# Editing a minibinder against Staphylococcus aureus NrdI

The target was protein NrdI from Staphylococcus aureus.

Target sequence: MKIIYFSFTGNVRRFIKRTELENTLEITAENCMEPVHEPFIIVTGTIGFGEVPEPVQSFLEVNHQYIRGVAASGNRNWGLNFAKAGRTISEEYNVPLLMKFELHGKNKDVIEFKNKVGNFNENHGREKVQSY

Starting binder sequence: PSDAEIEDLATKIMINLKFLGIDTKWFYRLVAAIEGESLEKQARILRKLLRKLETLRQIVENFLNQ

Predicted structure:
């Protein structure tokens, strides 16, 4: 499974690096309109009052047919808006919100994410179709 | 400064840029460019920028509320 990620202040980038997953692509303001043509899970930060970052919005406008799940980072200082970008994406594109984590995540968050990605691959590998 | 403080500062700057209708693409680039610096230097840069944006926003709001 391809992991697409966006990092605002570096937290998501550090999280993804710690997973040691190989099939990853970081989206930036420069590449966010590129088609990817394969299923992916997106990992994103949250901005402001729970907003989806603009590069992520642009990427999903082009690639929404391939999204299979979402994970989100946030800062608990924002209260009810903590990692809300994940719920926003999950609801708009009808995909599972796999998890939320704070900043760059704890070691247990990294382990949980890897397990969820692994389970996701097993469920999709037999049919090569979206099934949740 | 902490990772949480850096994200909070950057988030507040983004809120002000959007309120002022300023393009945000350069700010994503700025945040990426300073990520290699110490948290102290990142915070100093972001606090200075935030103070200037808050001043500009206050000026604009004062005109709109006349």
């Amino acid at each position: 499974m391809k992991i697409i990620y966006f990092s605002f202040t570096g937290n998501v980038r550090r999280f993804i690096k710690r997973t040691e997953l190989e099939n990853t692509l970081e989206i930036t303001a420069e590449n966010c309109m590129e088609p990817v043509h394969e299923p992916f899970i997106i990992v994103t930060g949250t901005i402001g009052f729970g907003e989806v970052p603009e590069p992520v919005q642009s990427f999903l406008e082009v690639n929404h047919q391939y999204i299979r799940g979402v994970a989100a980072s946030g800062n608990r200082n924002w209260g009810l808006n903590f990692a809300k970008a994940g719920r926003t994406i999950s609801e708009e594109y009808n995909v599972p919100l796999l998890m939320k984590f704070e900043l760059h995540g704890k070691n247990k968050d990294v382990i949980e994410f890897k397990n969820k990605v692994g389970n996701f691959n097993e469920n999709h590998g037999r049919e090569k179709v979206q099934s949740y | 400064p902490s990772d949480a403080e850096i994200e909070d500062l950057a988030t507040k700057i983004m809120i002000n840029l959007k309120f002022l209708g300023i393009d945000t693409k350069w700010f994503y680039r700025l945040v990426a460019a300073i990520e290699g610096e110490s948290l102290e230097k990142q915070a100093r840069i972001l606090r200075k920028l935030l103070r200037k944006l808050e001043t500009l926003r206050q000026i604009v709001e004062n005109f709109l509320n006349q």

Every structure and binding outcome here came from computational prediction, and none was measured.

## Variant 1: A10->M, M14->W and E35->W

Together, A10->M, M14->W and E35->W were expected to reduce affinity sharply relative to the starting binder, which remained the working design. In the binder's first helix, A10 and M14 had both rested against target F8, with M14 also reaching target I47. In the second helix, E35 had lain against target G10 and formed a salt bridge with target R13.

All three replacements were larger, so crowding around target F8 was a plausible cause. However, the variant could not be placed reliably on the target, and no single edit could be blamed.

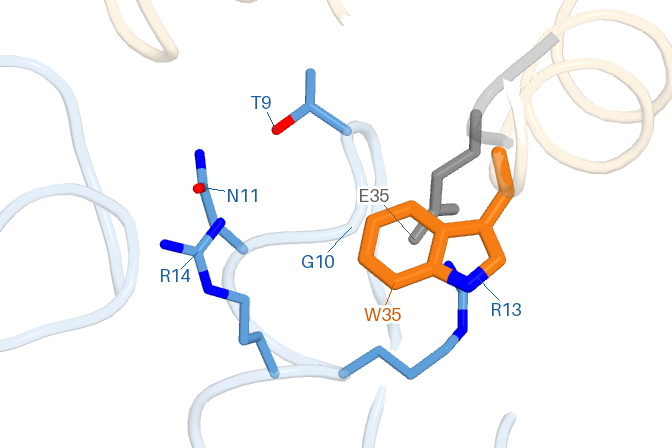
Binder E35->W is shown near target T9, G10, N11, R13 and R14, with the old side chain in gray, the new one in orange and target residues in blue. In every panel, a dashed line is a polar contact in that particular model; the description keeps to bonds found in a majority of the models.

## Variant 2: I15->F

Predicted affinity hardly moved with I15->F, and the edit was not kept. Binder I15, in the first helix, had touched target G48, F49 and W78. The phenylalanine held on to G48 and F49 but no longer met W78.

Nearby, binder T11 gained contact with target I47 and binder K18 settled against target E51, while binder D8 lost its hydrogen bond to target N75. The patch seemed to accept a larger hydrophobic group, with gains and losses roughly cancelling.

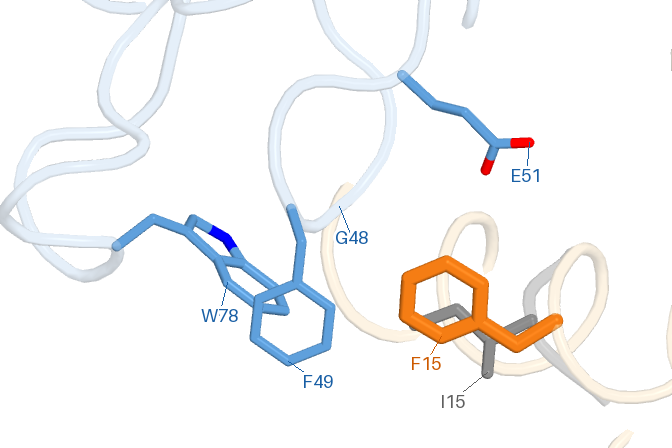
Binder I15->F is shown with target G48, F49, E51 and W78.

## Variant 3: K25->I, F27->M and Y28->M

A large reduction in affinity was predicted for K25->I, F27->M and Y28->M, so the working design stayed as it was. All three positions lay in the second helix. Binder K25 had touched target A29, and binder F27 had leaned on target F8. Binder Y28 had nestled among target F6, F8, I47 and P55 while hydrogen bonding to target E54.

Methionine is hydrophobic, but it has neither a flat ring nor a hydroxyl. Losing two aromatic side chains may therefore have undone the fit, although there was no dependable pose to confirm it and the edits were not separated.

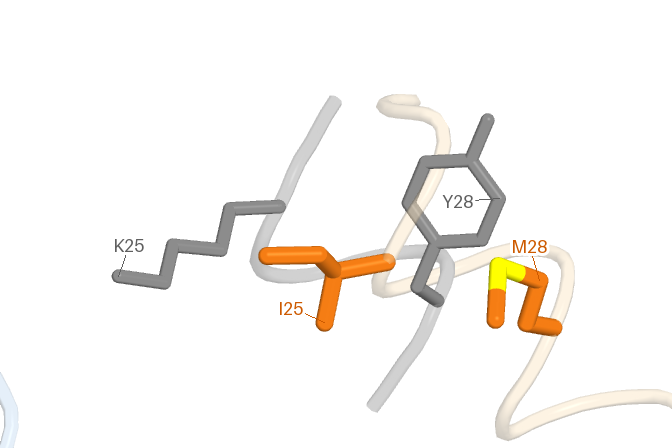
Binder Y28->M and K25->I are shown with the old binder laid onto the new pose, with no target residue close enough to be drawn.

## Variant 4: E35->F

E35->F was expected to leave affinity about the same and was not carried forward. The phenylalanine gave up the salt bridge to target R13, stayed against target G10, and lay along target R13 and R14.

Arginine offers a flat charged group and an aliphatic stem, both of which can support an aromatic ring. That packing probably compensated for the missing charge pair.

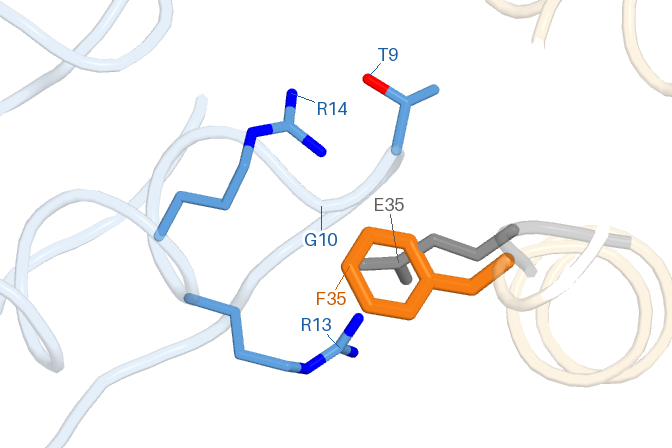
Binder E35->F appears beside target T9, G10, R13 and R14.

## Variant 5: A4->E, A10->I and Y28->R

With A4->E, A10->I and Y28->R, predicted affinity fell steeply, and the set was dropped. Binder A4 had touched target L103 and made a backbone hydrogen bond to target N75. Binder A10 and Y28 had both contacted target F8.

No trustworthy binding arrangement emerged. Arginine at position 28 would bring a charge into a largely hydrophobic site, and either alanine replacement could have been too bulky. Any of these might have contributed.

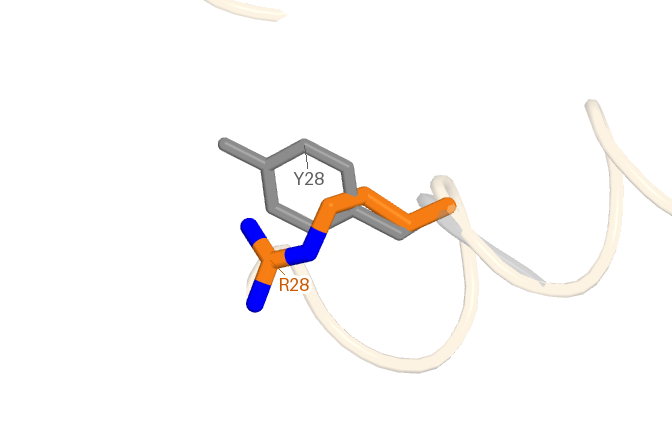
Binder Y28->R is shown with the old binder superimposed on the new pose, where no target residue is near enough to appear.

## Variant 6: E7->N, A10->I and E35->Y

The combination of E7->N, A10->I and E35->Y was expected to reduce affinity greatly and was set aside. Binder E7, in the first helix, had only grazed target T9, N11, G74, N75 and L103. The variant's placement was too uncertain to show what became of that, or of the contacts from positions 10 and 35.

Because position 35 had tolerated phenylalanine, tyrosine there seemed the less likely cause. A branched isoleucine pressed against target F8 was a reasonable suspect, but the loss of binder E7 could not be excluded.

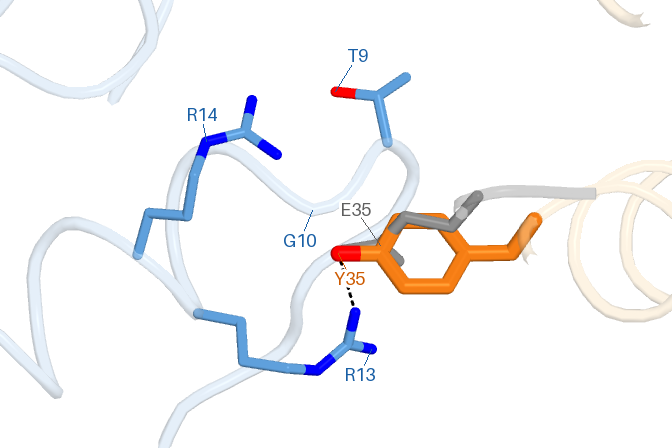
Binder E35->Y is drawn with target T9, G10, R13 and R14.

## Variant 7: I15->A

On its own, I15->A was expected to reduce affinity, so the working design kept isoleucine. Where I15 had spanned target G48, F49 and W78, alanine merely brushed F49. Target E54 also lost its salt bridge with binder K18 and its hydrogen bond with binder Y28.

A methyl group was apparently too short to cover this patch, and the missing support may have loosened the polar contacts too.

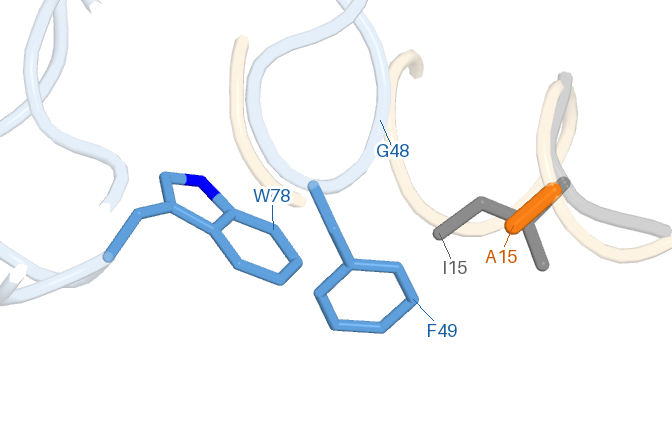
Binder I15->A is shown alongside target G48, F49 and W78.

## Variant 8: D3->V and I15->N

Lower affinity was predicted for D3->V with I15->N, and neither edit was retained. Binder D3, near the start of the first helix, had formed a salt bridge with target R14, which valine cannot do. Asparagine at position 15 would offer a polar amide to the aromatic surface of target F49 and W78.

Both changes were plausible costs, but without a reliable pose these remained chemical inferences.

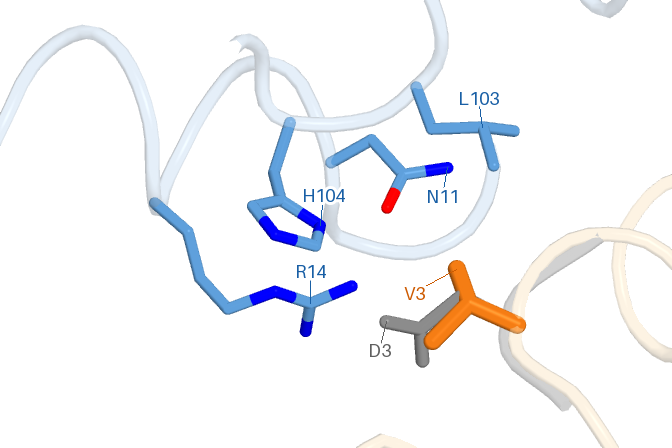
Binder D3->V is shown near target N11, R14, L103 and H104.

## Variant 9: A10->I and T11->M

Pairing A10->I with T11->M was expected to reduce affinity severely, and the starting binder remained the working design. Binder A10 had faced target F8, while binder T11 had sat against target G48 and W78. The new contacts could not be assigned with confidence.

Glycine lets a neighboring helix approach closely, so larger side chains here may have held the binder away from the target loop. Every variant that enlarged A10 fared far worse, although each also carried other edits.

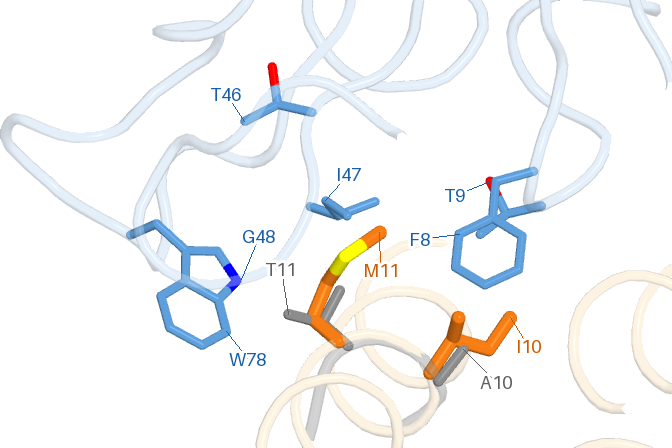
Binder T11->M and A10->I are drawn among target F8, T9, T46, I47, G48 and W78.

## Variant 10: T11->S, L56->E and N62->D

T11->S, L56->E and N62->D were together expected to enhance affinity greatly, and all three entered the working design. Binder T11 had simply packed against target G48 and W78. Serine preserved the W78 contact and formed a hydrogen bond to the backbone of G48. Removing threonine's methyl group may have let the hydroxyl find a better angle in a tight space.

Binder positions 56 and 62, in the third helix, had no persistent target contact before or after. Serine thus offered the most visible explanation, but the two added negative charges could have acted through the fold or through electrostatics, and no variant isolated their share.

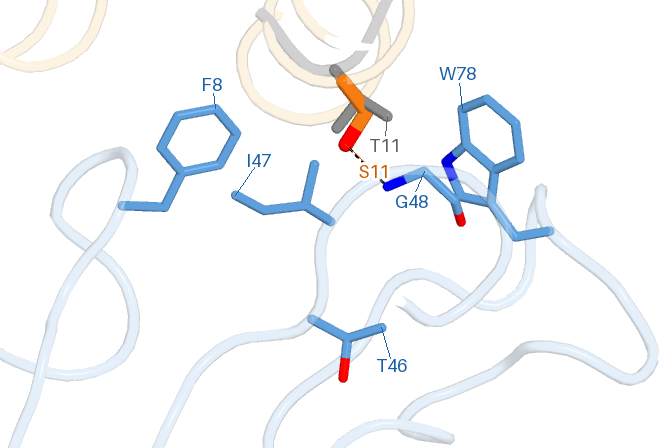
Binder T11->S is shown with target F8, T46, I47, G48 and W78.

## Variant 11: A4->I and K18->H

Against the new working design, A4->I with K18->H was expected to reduce affinity, and the pair was discarded. Isoleucine at position 4 still touched target L103, but the backbone hydrogen bond to target N75 disappeared. Binder K18, in the first helix, had formed salt bridges with target E51 and E54, whereas histidine only hydrogen bonded to E54. Being shorter and mostly neutral, it was probably a poorer partner for that acidic pair.

Binder M14 and Y28 also lost contact with target I47. New contacts from binder E7, T24 and Y28 to target T9, E54 and P53, respectively, apparently did not compensate.

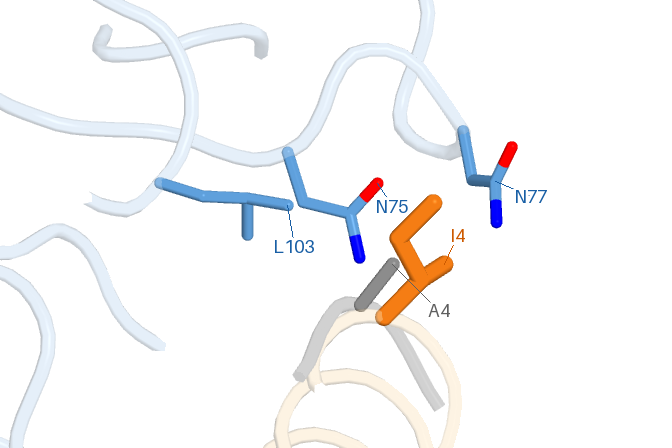
Binder A4->I appears with target N75, N77 and L103.

## Variant 12: D3->E

D3->E made no appreciable difference to predicted affinity, so aspartate stayed. The longer glutamate preserved the salt bridge to target R14 and reached target H104, adding packing and a hydrogen bond. Binder E35 also picked up a salt bridge with target R14.

The added contacts did not explain the flat result. One possibility was that polar interactions at this edge gained little over contact with water.

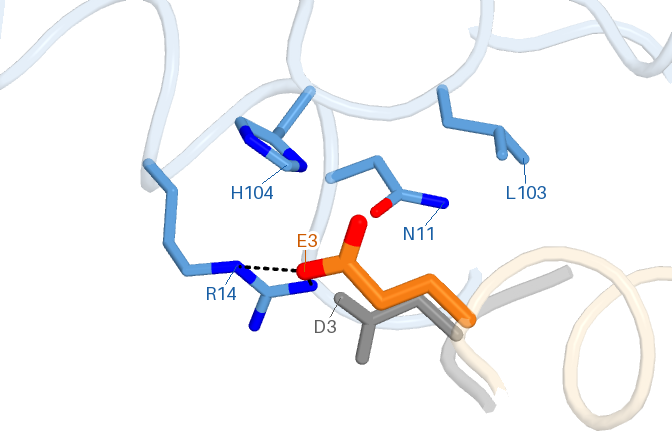
Binder D3->E is drawn beside target N11, R14, L103 and H104.

## Variant 13: I15->A in the S11 background

Applied to the working design that now carried S11, I15->A was again expected to reduce affinity and was not kept. The contacts with target G48, F49 and W78 vanished, leaving alanine without a lasting partner.

Seeing the same single edit cost predicted affinity in two backgrounds strengthened the inference that position 15 needed hydrophobic bulk.

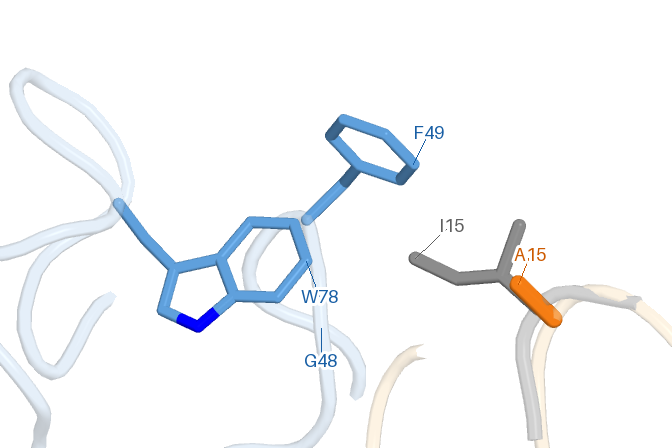
Binder I15->A is drawn with target G48, F49 and W78.

## Variant 14: K48->F

Affinity was predicted to be essentially unchanged by K48->F, and the working design kept lysine. Binder position 48, in the third helix, made no sustained contact with the target as either residue. An aromatic ring presumably had little to offer where there was no target surface for it to cover.

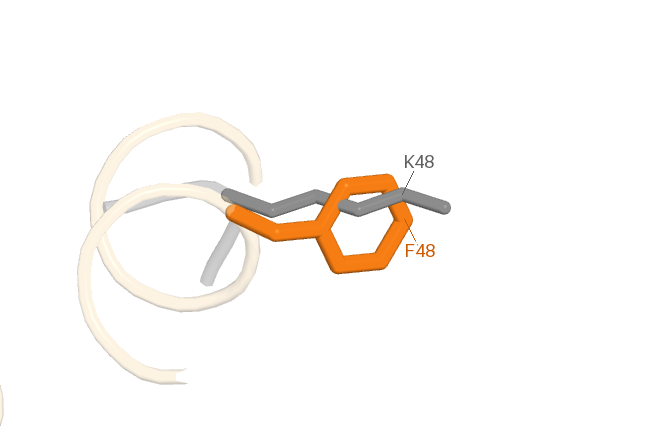
Binder K48->F is shown with no target residue close enough to be drawn.

## Variant 15: Q42->R

A slight enhancement of affinity was expected from Q42->R, which joined the working design. Binder Q42, in the third helix, had not engaged the target consistently. Arginine reached the backbone of target T9 and formed a hydrogen bond.

Its length and hydrogen bond donors suited that gap, and the new link could account for the small predicted gain.

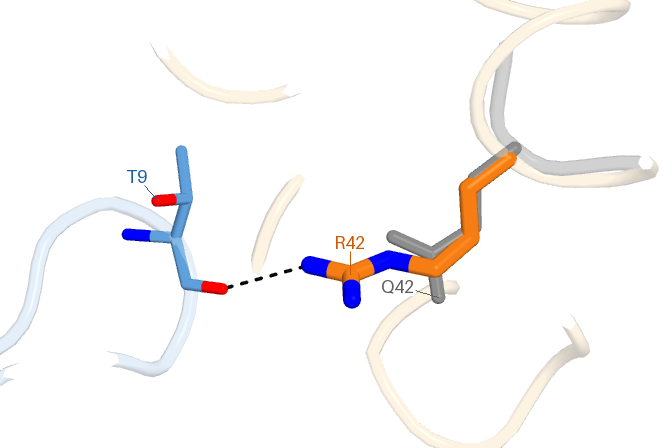
Binder Q42->R is shown next to target T9.

## Variant 16: D8->Q and T24->N

D8->Q and T24->N were jointly expected to enhance affinity, and both were carried forward. In the first helix, binder D8 had hydrogen bonded to target N75, N77 and W78. Glutamine kept the bond to N77 and lay against N77 and W78. Neighboring binder E7 took over hydrogen bonding to target N75 and W78 and also packed against N75.

In the second helix, N24 hydrogen bonded to target E54 just as T24 had, although binder Y28 lost some packing against E54. The shared grip of E7 and Q8 on the target loop seemed the likelier source of the gain, but neither edit was tested alone.

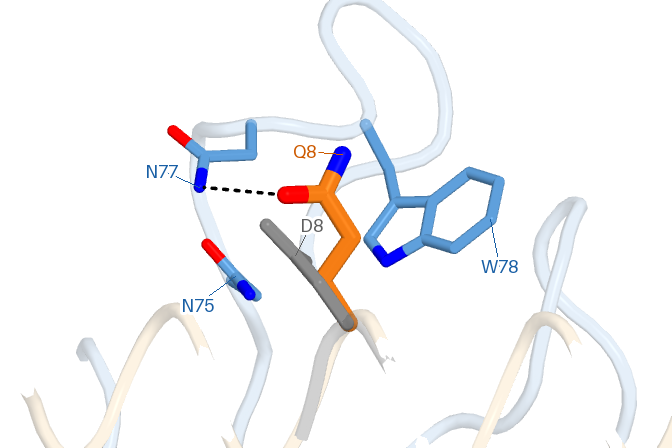
Binder D8->Q appears alongside target N75, N77 and W78.

## Variant 17: S11->H and I15->V

Predicted affinity dropped heavily with S11->H and I15->V, leaving the working design unchanged. Like serine, histidine bonded to the backbone of target G48 and touched target W78, and it added packing against target I47 and G48. Valine retained target G48 and F49 but lost W78.

Around them, binder E7 lost its hydrogen bond to target W78, and binder Q8 lost both its bond to target N77 and its contact with W78. Binder E7 now touched target L103, while binder R42 came close to the like charge of target R14. The bulky histidine may have shifted the helix, or the shorter valine may have withdrawn support from W78.

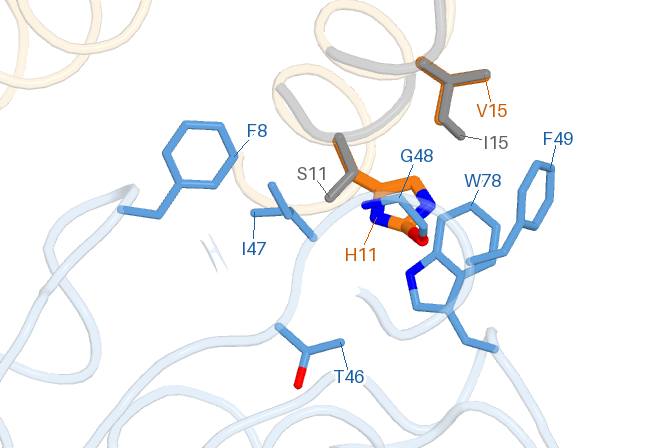
Binder S11->H and I15->V are shown among target F8, T46, I47, G48, F49 and W78.

## Variant 18: N24->T and R42->Q

Reverting two positions with N24->T and R42->Q was expected to leave affinity about level, so N24 and R42 stayed. Threonine maintained the hydrogen bond to target E54, while glutamine gave up the link to target T9. Binder Y28 regained packing against target E54, and binder A4 and K18 lost packing against target L103 and E51, respectively.

Unless the reversions offset each other, neither N24 nor R42 mattered much. That fitted the small size of the earlier arginine gain and pointed indirectly to Q8 as the more useful edit in variant 16.

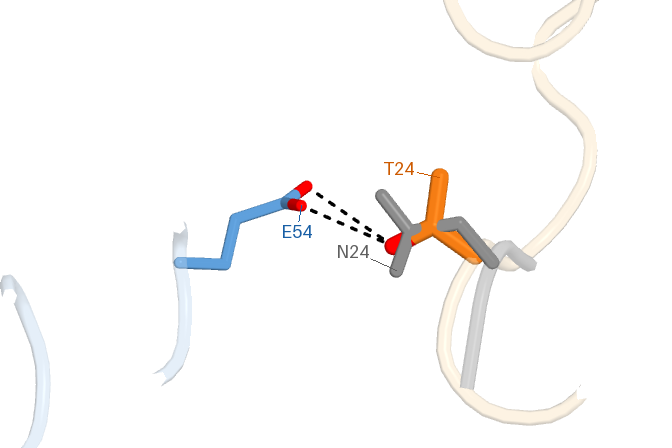
Binder N24->T is shown beside target E54.

## The final design and what NrdI wants from a binder

The best design overall was variant 16, which carried D8->Q, T11->S, T24->N, Q42->R, L56->E and N62->D. Its interface was modelled with confidence, and its expected affinity was far above that of the starting binder.

Final sequence: PSDAEIEQLASKIMINLKFLGIDNKWFYRLVAAIEGESLEKRARILRKLLRKLETERQIVEDFLNQ

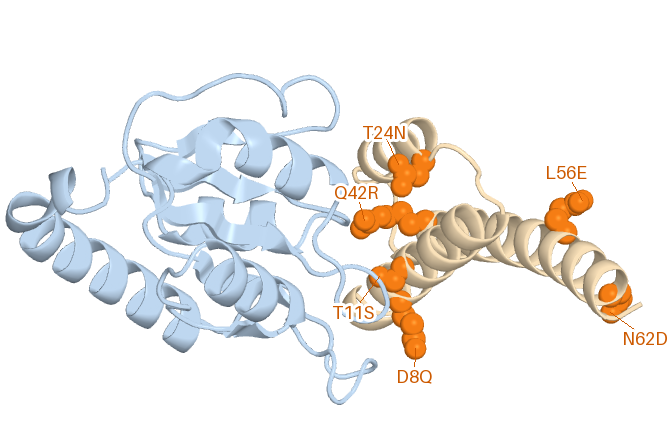
The whole final complex is shown with the target in pale blue, the binder in pale orange and the side chains that differ from the start as orange spheres.

The predictions favored a hydrophobic center in which binder A10, M14, F27, Y28 and V31 surrounded target F8, with Y28 also reaching target F6, I47, E54 and P55. Beside it, they favored small residues at binder positions 10 and 11, with serine at 11 bonding to the backbone of target G48. Position 15 had the clearest single-edit evidence: it needed a substantial hydrophobic side chain, such as isoleucine or phenylalanine, against target G48 and F49.

Around that center, the favored side chains were polar. Binder E7 and Q8 engaged the target loop carrying N75, N77 and W78, and binder K18 matched the charges of target E51 and E54. The edges were more permissive, accepting either acidic residue at binder position 3 and either glutamate or phenylalanine at 35.

The predictions argued against trimming binder position 15. With less certainty, since the edits came in groups, they also argued against enlarging positions 10 and 11, replacing the aromatic ring at 28, or removing the positive charge at 18. Extra contacts at the rim were expected to add little affinity, and an aromatic ring away from the interface brought no predicted benefit.